Engineer: The target is a nitroreductase from Actinomycetes: MTVADAAGTIPAVLPVTGTVDLQTTGRRTGHQRWVEIWFVYVDGQLVVTGTPGARNWLANLRSTPEARVRFRDPLREVAVVARLVKDPAERRRLVPLIWEAQPWYAEQPFSMEDWVADAPLVVLTGTDHG

The starting binder is a nanobody: EVQLVESGGGVVQPGGSLRLSCAASGFILGKRLMAWYRQAAGIERELIASIDFFGTTKYVDSVKGRFTISRDNSENTMYLQMNSLRAEDTGLYYCARLSVITGLPQYWGQGTLVTVSS

Folding the sequences together gives this model.
Amino acid sequence: MTVADAAGTIPAVLPVTGTVDLQTTGRRTGHQRWVEIWFVYVDGQLVVTGTPGARNWLANLRSTPEARVRFRDPLREVAVVARLVKDPAERRRLVPLIWEAQPWYAEQPFSMEDWVADAPLVVLTGTDHG
Amino acid sequence: EVQLVESGGGVVQPGGSLRLSCAASGFILGKRLMAWYRQAAGIERELIASIDFFGTTKYVDSVKGRFTISRDNSENTMYLQMNSLRAEDTGLYYCARLSVITGLPQYWGQGTLVTVSS
């Protein structure tokens, strides 16, 4: 990958959900870590999430919000900054949209209130290098 | 496979009551935006009541105070309690699952007929 490719932008057209690779910085080691994860595109925002519970990638983003997303179709790697969604009103608005975009999440044995309280919810925003 | 099956329709006198049921399969009803629609002869289906995943209910003015939407998550079933029925309530009643993104029906039941006549 060239330096120009490393500074790519989030694709202008995205499906409502898909698989990406998320690169985070290990909070203890400083090593870059890649995880395969679903994104959802809801409310005009690129979101990564998961069922309630602890996640290494979430802890890493809490420590170092700068990250990278590798989209697979088209193949593109984008620098992003993470915003952890903490506001309960925003969380209550987002979770139903996430469940609609990726039904598998709704099928898991967690309630809407469990998700509002404890699900990882992170908005990823592309960074401008130019 | 998503299925919705309505029941409980019938013939009732003006001022009477009926309770409609909507049994859901293939998804967890209490986790979705659900609604009742009705259709009189020759008219488009009309949204009359909805219930969301937090239990928040909404009604159109023509049924407010007379109809109550509810659900029983242990039975995966939604209900419509219809009181003080009037001739204009006659029609085919459908349950539906709505998209939270578009607000439009994604899935329908086959309907249950309610006839209000003396």

Analyst: Every structure and outcome here comes from prediction, not from measurement.

Engineer: Numbering each chain sequentially, binder Val100 in CDR3 rests against target Leu97 and Glu100, and its backbone hydrogen-bonds to that glutamate. Does V100G improve binding?

Analyst: No, predicted binding is far worse, and the nanobody cannot be placed reliably. Glycine removes the side chain and probably loosens the loop. Valine stays.

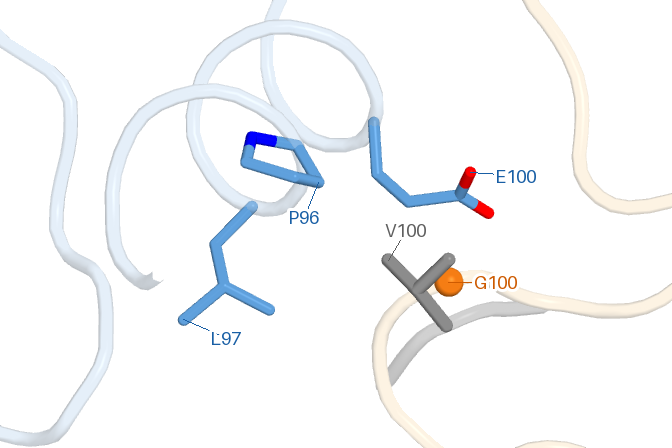
V100G beside target Pro96, Leu97 and Glu100, with the old side chain gray, the new one orange and target residues blue. Here and below, any dashes link polar atoms that lie close in one sampled model; some don't hold up in repeat predictions, and the text doesn't count them.

Engineer: Binder Phe53 in CDR2 lies against target Pro96 and Met112. Does F53M at least match the starting design?

Analyst: Yes, it surpasses it in predicted binding and is kept. Methionine has the same partners, while binder Lys31 gains packing with target Ala106, and binder Phe54 with target Pro96. A flexible hydrophobic chain may let its neighbours settle closer.

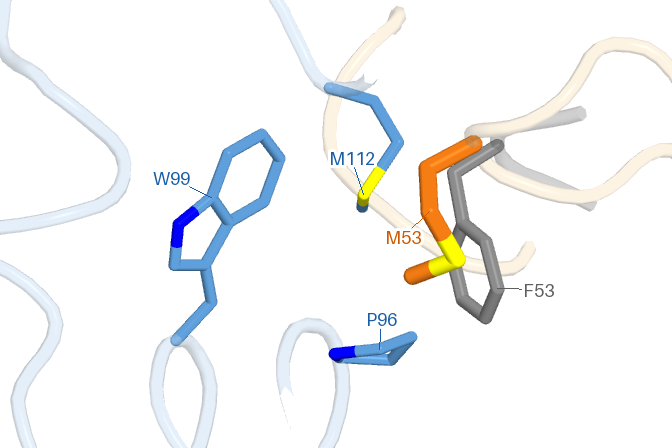
F53M with target Pro96, Trp99 and Met112.

Engineer: Binder Val100 now touches target Pro96 as well as Leu97 and Glu100. What's the verdict on V100M?

Analyst: Unfavourable, with much weaker predicted binding and no dependable arrangement of the complex. Since both shrinking and lengthening the side chain hurt, valine's compact shape seems to suit this spot, and it remains.

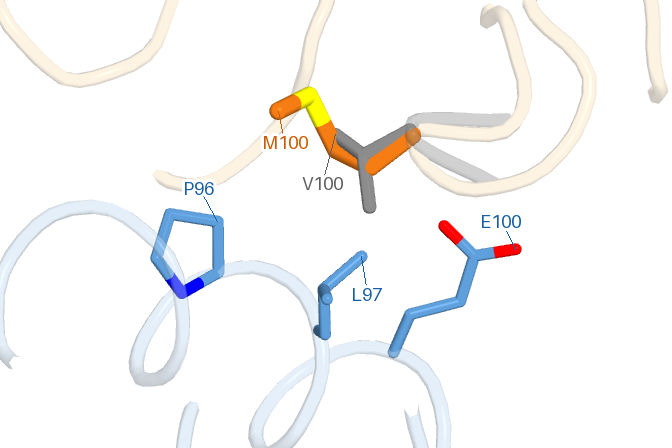
V100M with target Pro96, Leu97 and Glu100.

Engineer: In CDR1, binder Ile28 leans on target Glu107. Binder Lys31 contacts target Trp99 and Ala106 and hydrogen-bonds to the backbone of Ala106, Gln108 and Phe110. Is I28T with K31H stronger or weaker than the best design so far?

Analyst: Stronger in the prediction, so both carry forward. Thr28 hydrogen-bonds to Glu107 through its backbone and side chain. His31 keeps the Trp99 packing and the Ala106 bond but gives up lysine's other contacts, and binder Arg32 gains a salt bridge to Glu107. A hydroxyl plausibly suits that carboxylate better than a hydrocarbon does, though neither mutation can be credited alone.

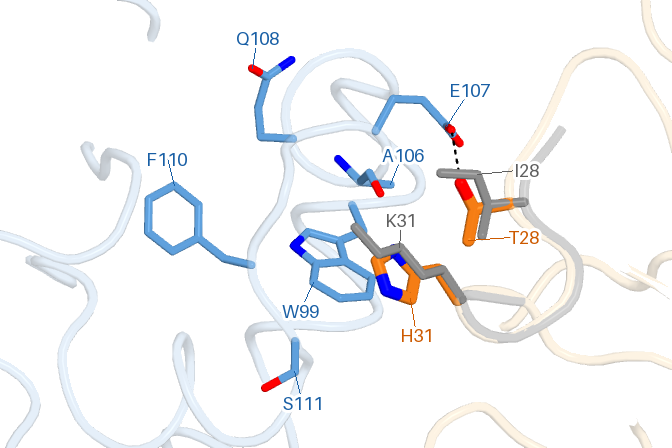
I28T and K31H with target Trp99, Ala106, Glu107, Gln108 and Phe110.

Engineer: Binder Met53 and Phe54 both meet target Pro96 and Met112, and Phe54 also reaches target Arg92. Would M53W with F54Y hold the target more firmly?

Analyst: No, less firmly as modelled, so both are dropped. Trp53 keeps methionine's partners and Tyr54 retains Arg92 and Met112, but Tyr54 and binder Val100 lose Pro96. The added bulk may ease the binder away from that helix.

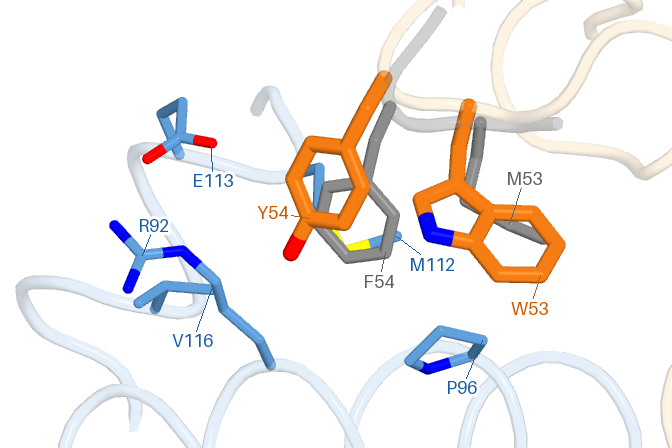
M53W and F54Y with target Arg92, Pro96 and Met112.

Engineer: Binder Ser99 hydrogen-bonds to target Glu100, as does the backbone of binder Val100, which sits against target Pro96, Leu97 and Glu100. Is S99H with V100L at least as good as the best design so far?

Analyst: No, its predicted binding falls far short. His99 bonds to and rests against Glu100, and Leu100 keeps valine's packing, but the backbone bond disappears. Binder Ile101 shifts from Glu100 to Leu97. Together, the larger residues probably displace the loop.

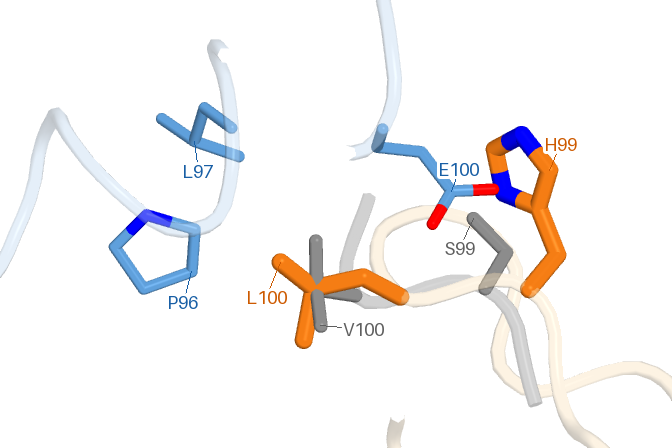
S99H and V100L with target Pro96, Leu97 and Glu100.

Engineer: Binder Met53 covers target Pro96 and Met112, while binder Ser99 bonds to target Glu100. What's the verdict on M53I with S99H?

Analyst: Unfavourable: computed binding drops sharply, leaving no trustworthy placement. Histidine at 99 is a shared suspect with the previous design, but isoleucine's branching could also fit poorly.

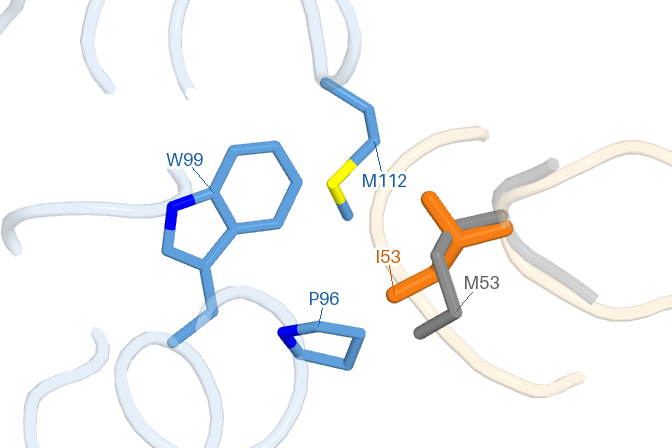
M53I with target Pro96, Trp99 and Met112.

Engineer: Binder His31 lies against target Trp99 and bonds to the backbone of target Ala106, while binder Leu98 grazes target Glu100. Is H31V with L98Y stronger or weaker?

Analyst: Much weaker by prediction, and the complex is too uncertain to read contacts from. Valine's side chain cannot hydrogen-bond, and tyrosine may crowd CDR3, so either could be responsible.

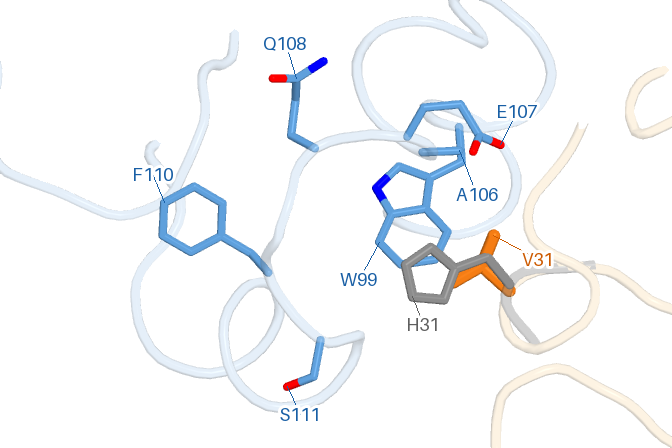
H31V laid onto the earlier design's pose, with target Trp99, Ala106 and Glu107.

Engineer: Binder Phe27 only brushes target Glu107, whereas binder Arg32 forms a salt bridge with it. Would F27N with R32L give a firmer hold?

Analyst: No, the expected hold is far looser. Neither new residue makes a lasting contact, and binder Thr28 loses its bonds to Glu107, although binder Phe54 picks up target Val116. Removing the positive charge likely undoes the network around Glu107, and Asn27 may contribute by altering the loop.

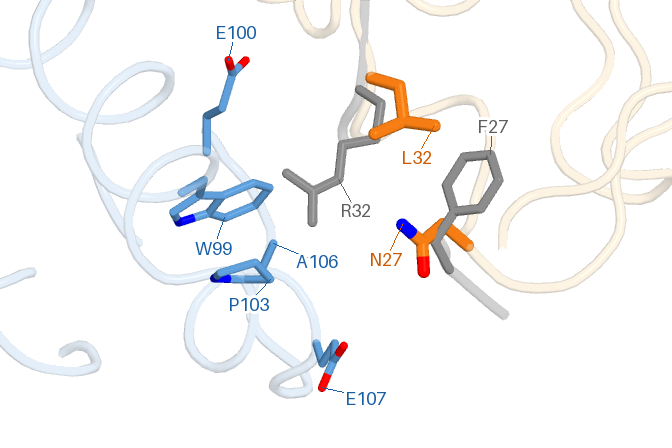
F27N and R32L with target Trp99, Pro103 and Glu107.

Engineer: Binder Met53 touches target Pro96 and Met112, and binder Ile101 rests on target Glu100. Does M53F with I101R measure up to the best design so far?

Analyst: Yes, it roughly matches it in predicted binding, but does not replace it. Phe53 keeps the same partners, and Arg101 only skims target Leu97 and Glu100, forming no salt bridge. Binder Phe54 trades Pro96 for target Glu113 and Val116, while binder Val100 loses its packing against Glu100. The gains and losses may cancel.

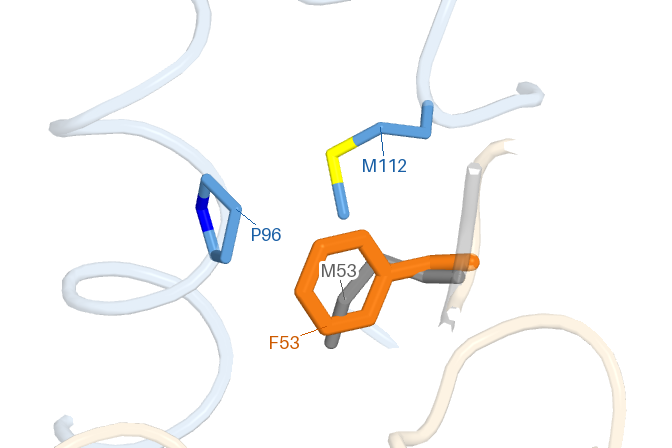
M53F with target Pro96 and Met112.

Engineer: Binder Phe27 has just that glancing contact with target Glu107. What's the verdict on F27H?

Analyst: Unfavourable, with weaker predicted binding. Histidine touches Glu107 just as lightly, so the contacts don't explain it. Phenylalanine may help support the shape of CDR1.

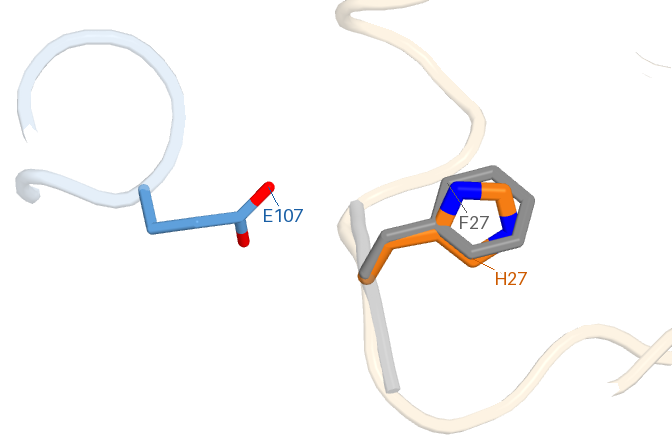
F27H with target Glu107.

Engineer: Binder Thr28 hydrogen-bonds to target Glu107, and binder Phe54 nestles against target Arg92, Pro96 and Met112. Is T28P with F54W stronger or weaker?

Analyst: Far weaker, as computed. Pro28 merely grazes target Ala106 and Glu107, and binder Arg32 loses its salt bridge. Trp54 keeps phenylalanine's partners and adds target Val116. Proline lacks both a hydroxyl and a backbone NH, making it the likelier cause, though tryptophan's effect is not isolated.

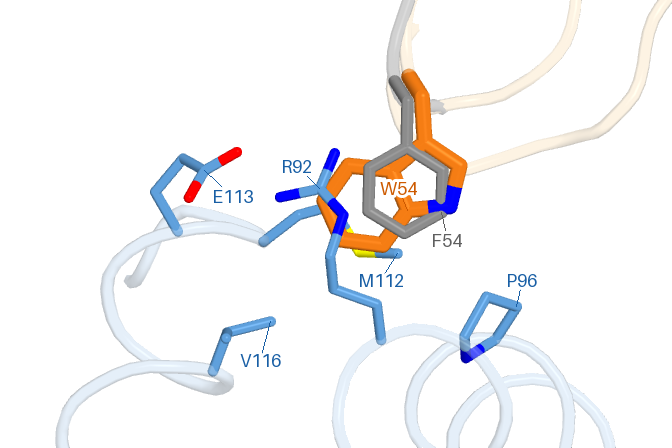
F54W with target Arg92, Pro96, Met112 and Val116.

Engineer: Binder Thr57 in CDR2 has no consistent target contact, and binder Gln106 in CDR3 hydrogen-bonds to target Glu100. Would T57I with Q106I grip more firmly?

Analyst: Yes, the predicted grip is firmer, and this becomes the best design so far. Neither isoleucine engages the target steadily, and glutamine's bond is gone. The contacts don't explain the gain or show which mutation supplies it.

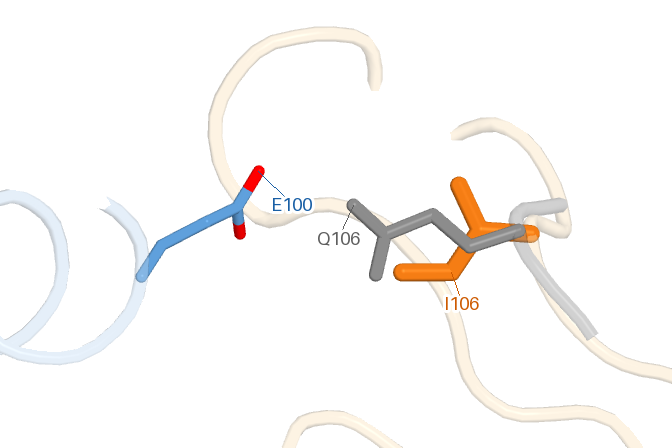
Q106I with target Glu100.

Engineer: Binder Arg32 now bonds to the backbone of target Trp99 besides pairing with target Glu107. Binder Val100 still contacts target Pro96, Leu97 and Glu100. Does R32L with V100I at least equal the best design so far?

Analyst: No, modelled binding falls far below it, with no convincing placement on the target. Leucine cannot replace arginine's polar contacts, and even isoleucine's extra carbon may crowd position 100.

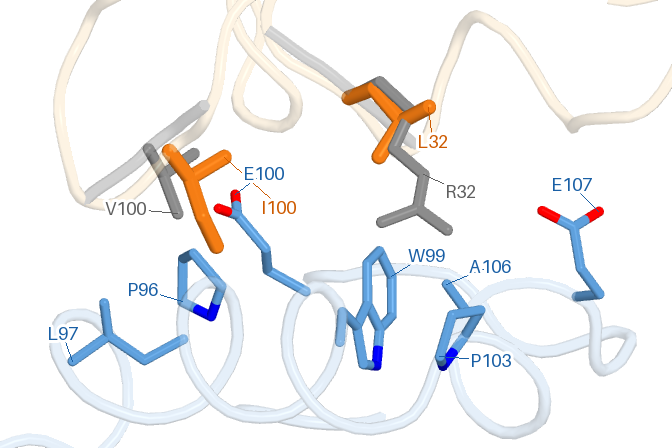
R32L and V100I laid onto the earlier design's pose, with target Pro96, Leu97, Trp99, Glu100 and Glu107.

Engineer: With binder Arg32 holding target Trp99 and Glu107, and binder Phe54 against target Arg92, Pro96 and Met112, what's the verdict on R32M with F54Q?

Analyst: Unfavourable: predicted binding is much weaker, and the geometry is unresolved. Methionine lacks arginine's charge, and glutamine replaces an aromatic ring with a polar amide, so both patches probably suffer.

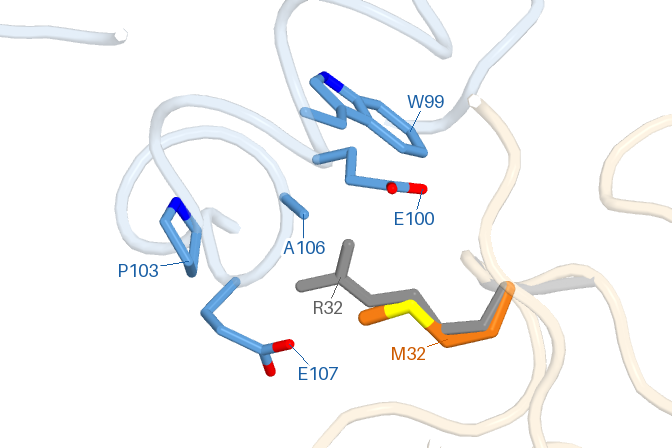
R32M laid onto the earlier design's pose, with target Trp99, Pro103 and Glu107.

Engineer: Which design is best overall?

Analyst: The one carrying I28T, K31H, F53M, T57I and Q106I. Its predicted binding is far better than the starting nanobody's, with moderate confidence in the modelled interface. Its sequence is: EVQLVESGGGVVQPGGSLRLSCAASGFTLGHRLMAWYRQAAGIERELIASIDMFGTIKYVDSVKGRFTISRDNSENTMYLQMNSLRAEDTGLYYCARLSVITGLPIYWGQGTLVTVSS

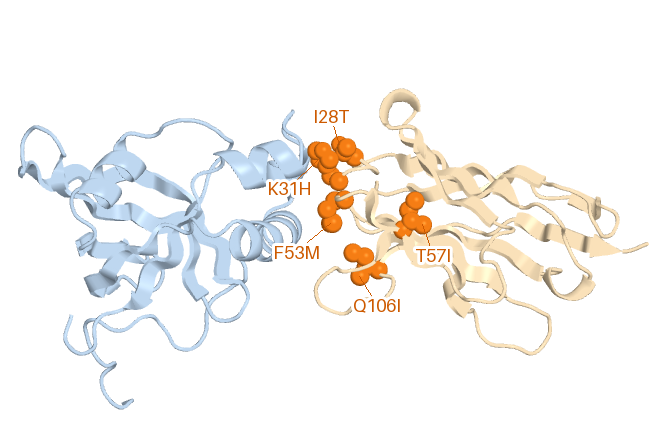
The whole final complex, with the target pale blue, the binder pale orange and side chains that differ from the start as orange spheres.

Engineer: What does this target want from a binder?

Analyst: The predictions favour polar partners for its glutamates and well-fitted hydrophobic groups nearby. In CDR1, that means a hydrogen-bonding Thr28 and a positive Arg32 facing target Glu107, with His31 against target Trp99 and Ala106. In CDR2, flexible Met53 and aromatic Phe54 cover target Pro96 and Met112. In CDR3, small Ser99 and compact Val100 bond to target Glu100, with Ile101 alongside. Isoleucines at binder positions 57 and 106 are favoured as a pair, for unclear reasons.

The predictions argue most directly against glycine or methionine at binder position 100 and histidine at 27. From paired mutations only, they also discourage removing Arg32, placing proline at 28 or histidine at 99, and enlarging 53 and 54 together.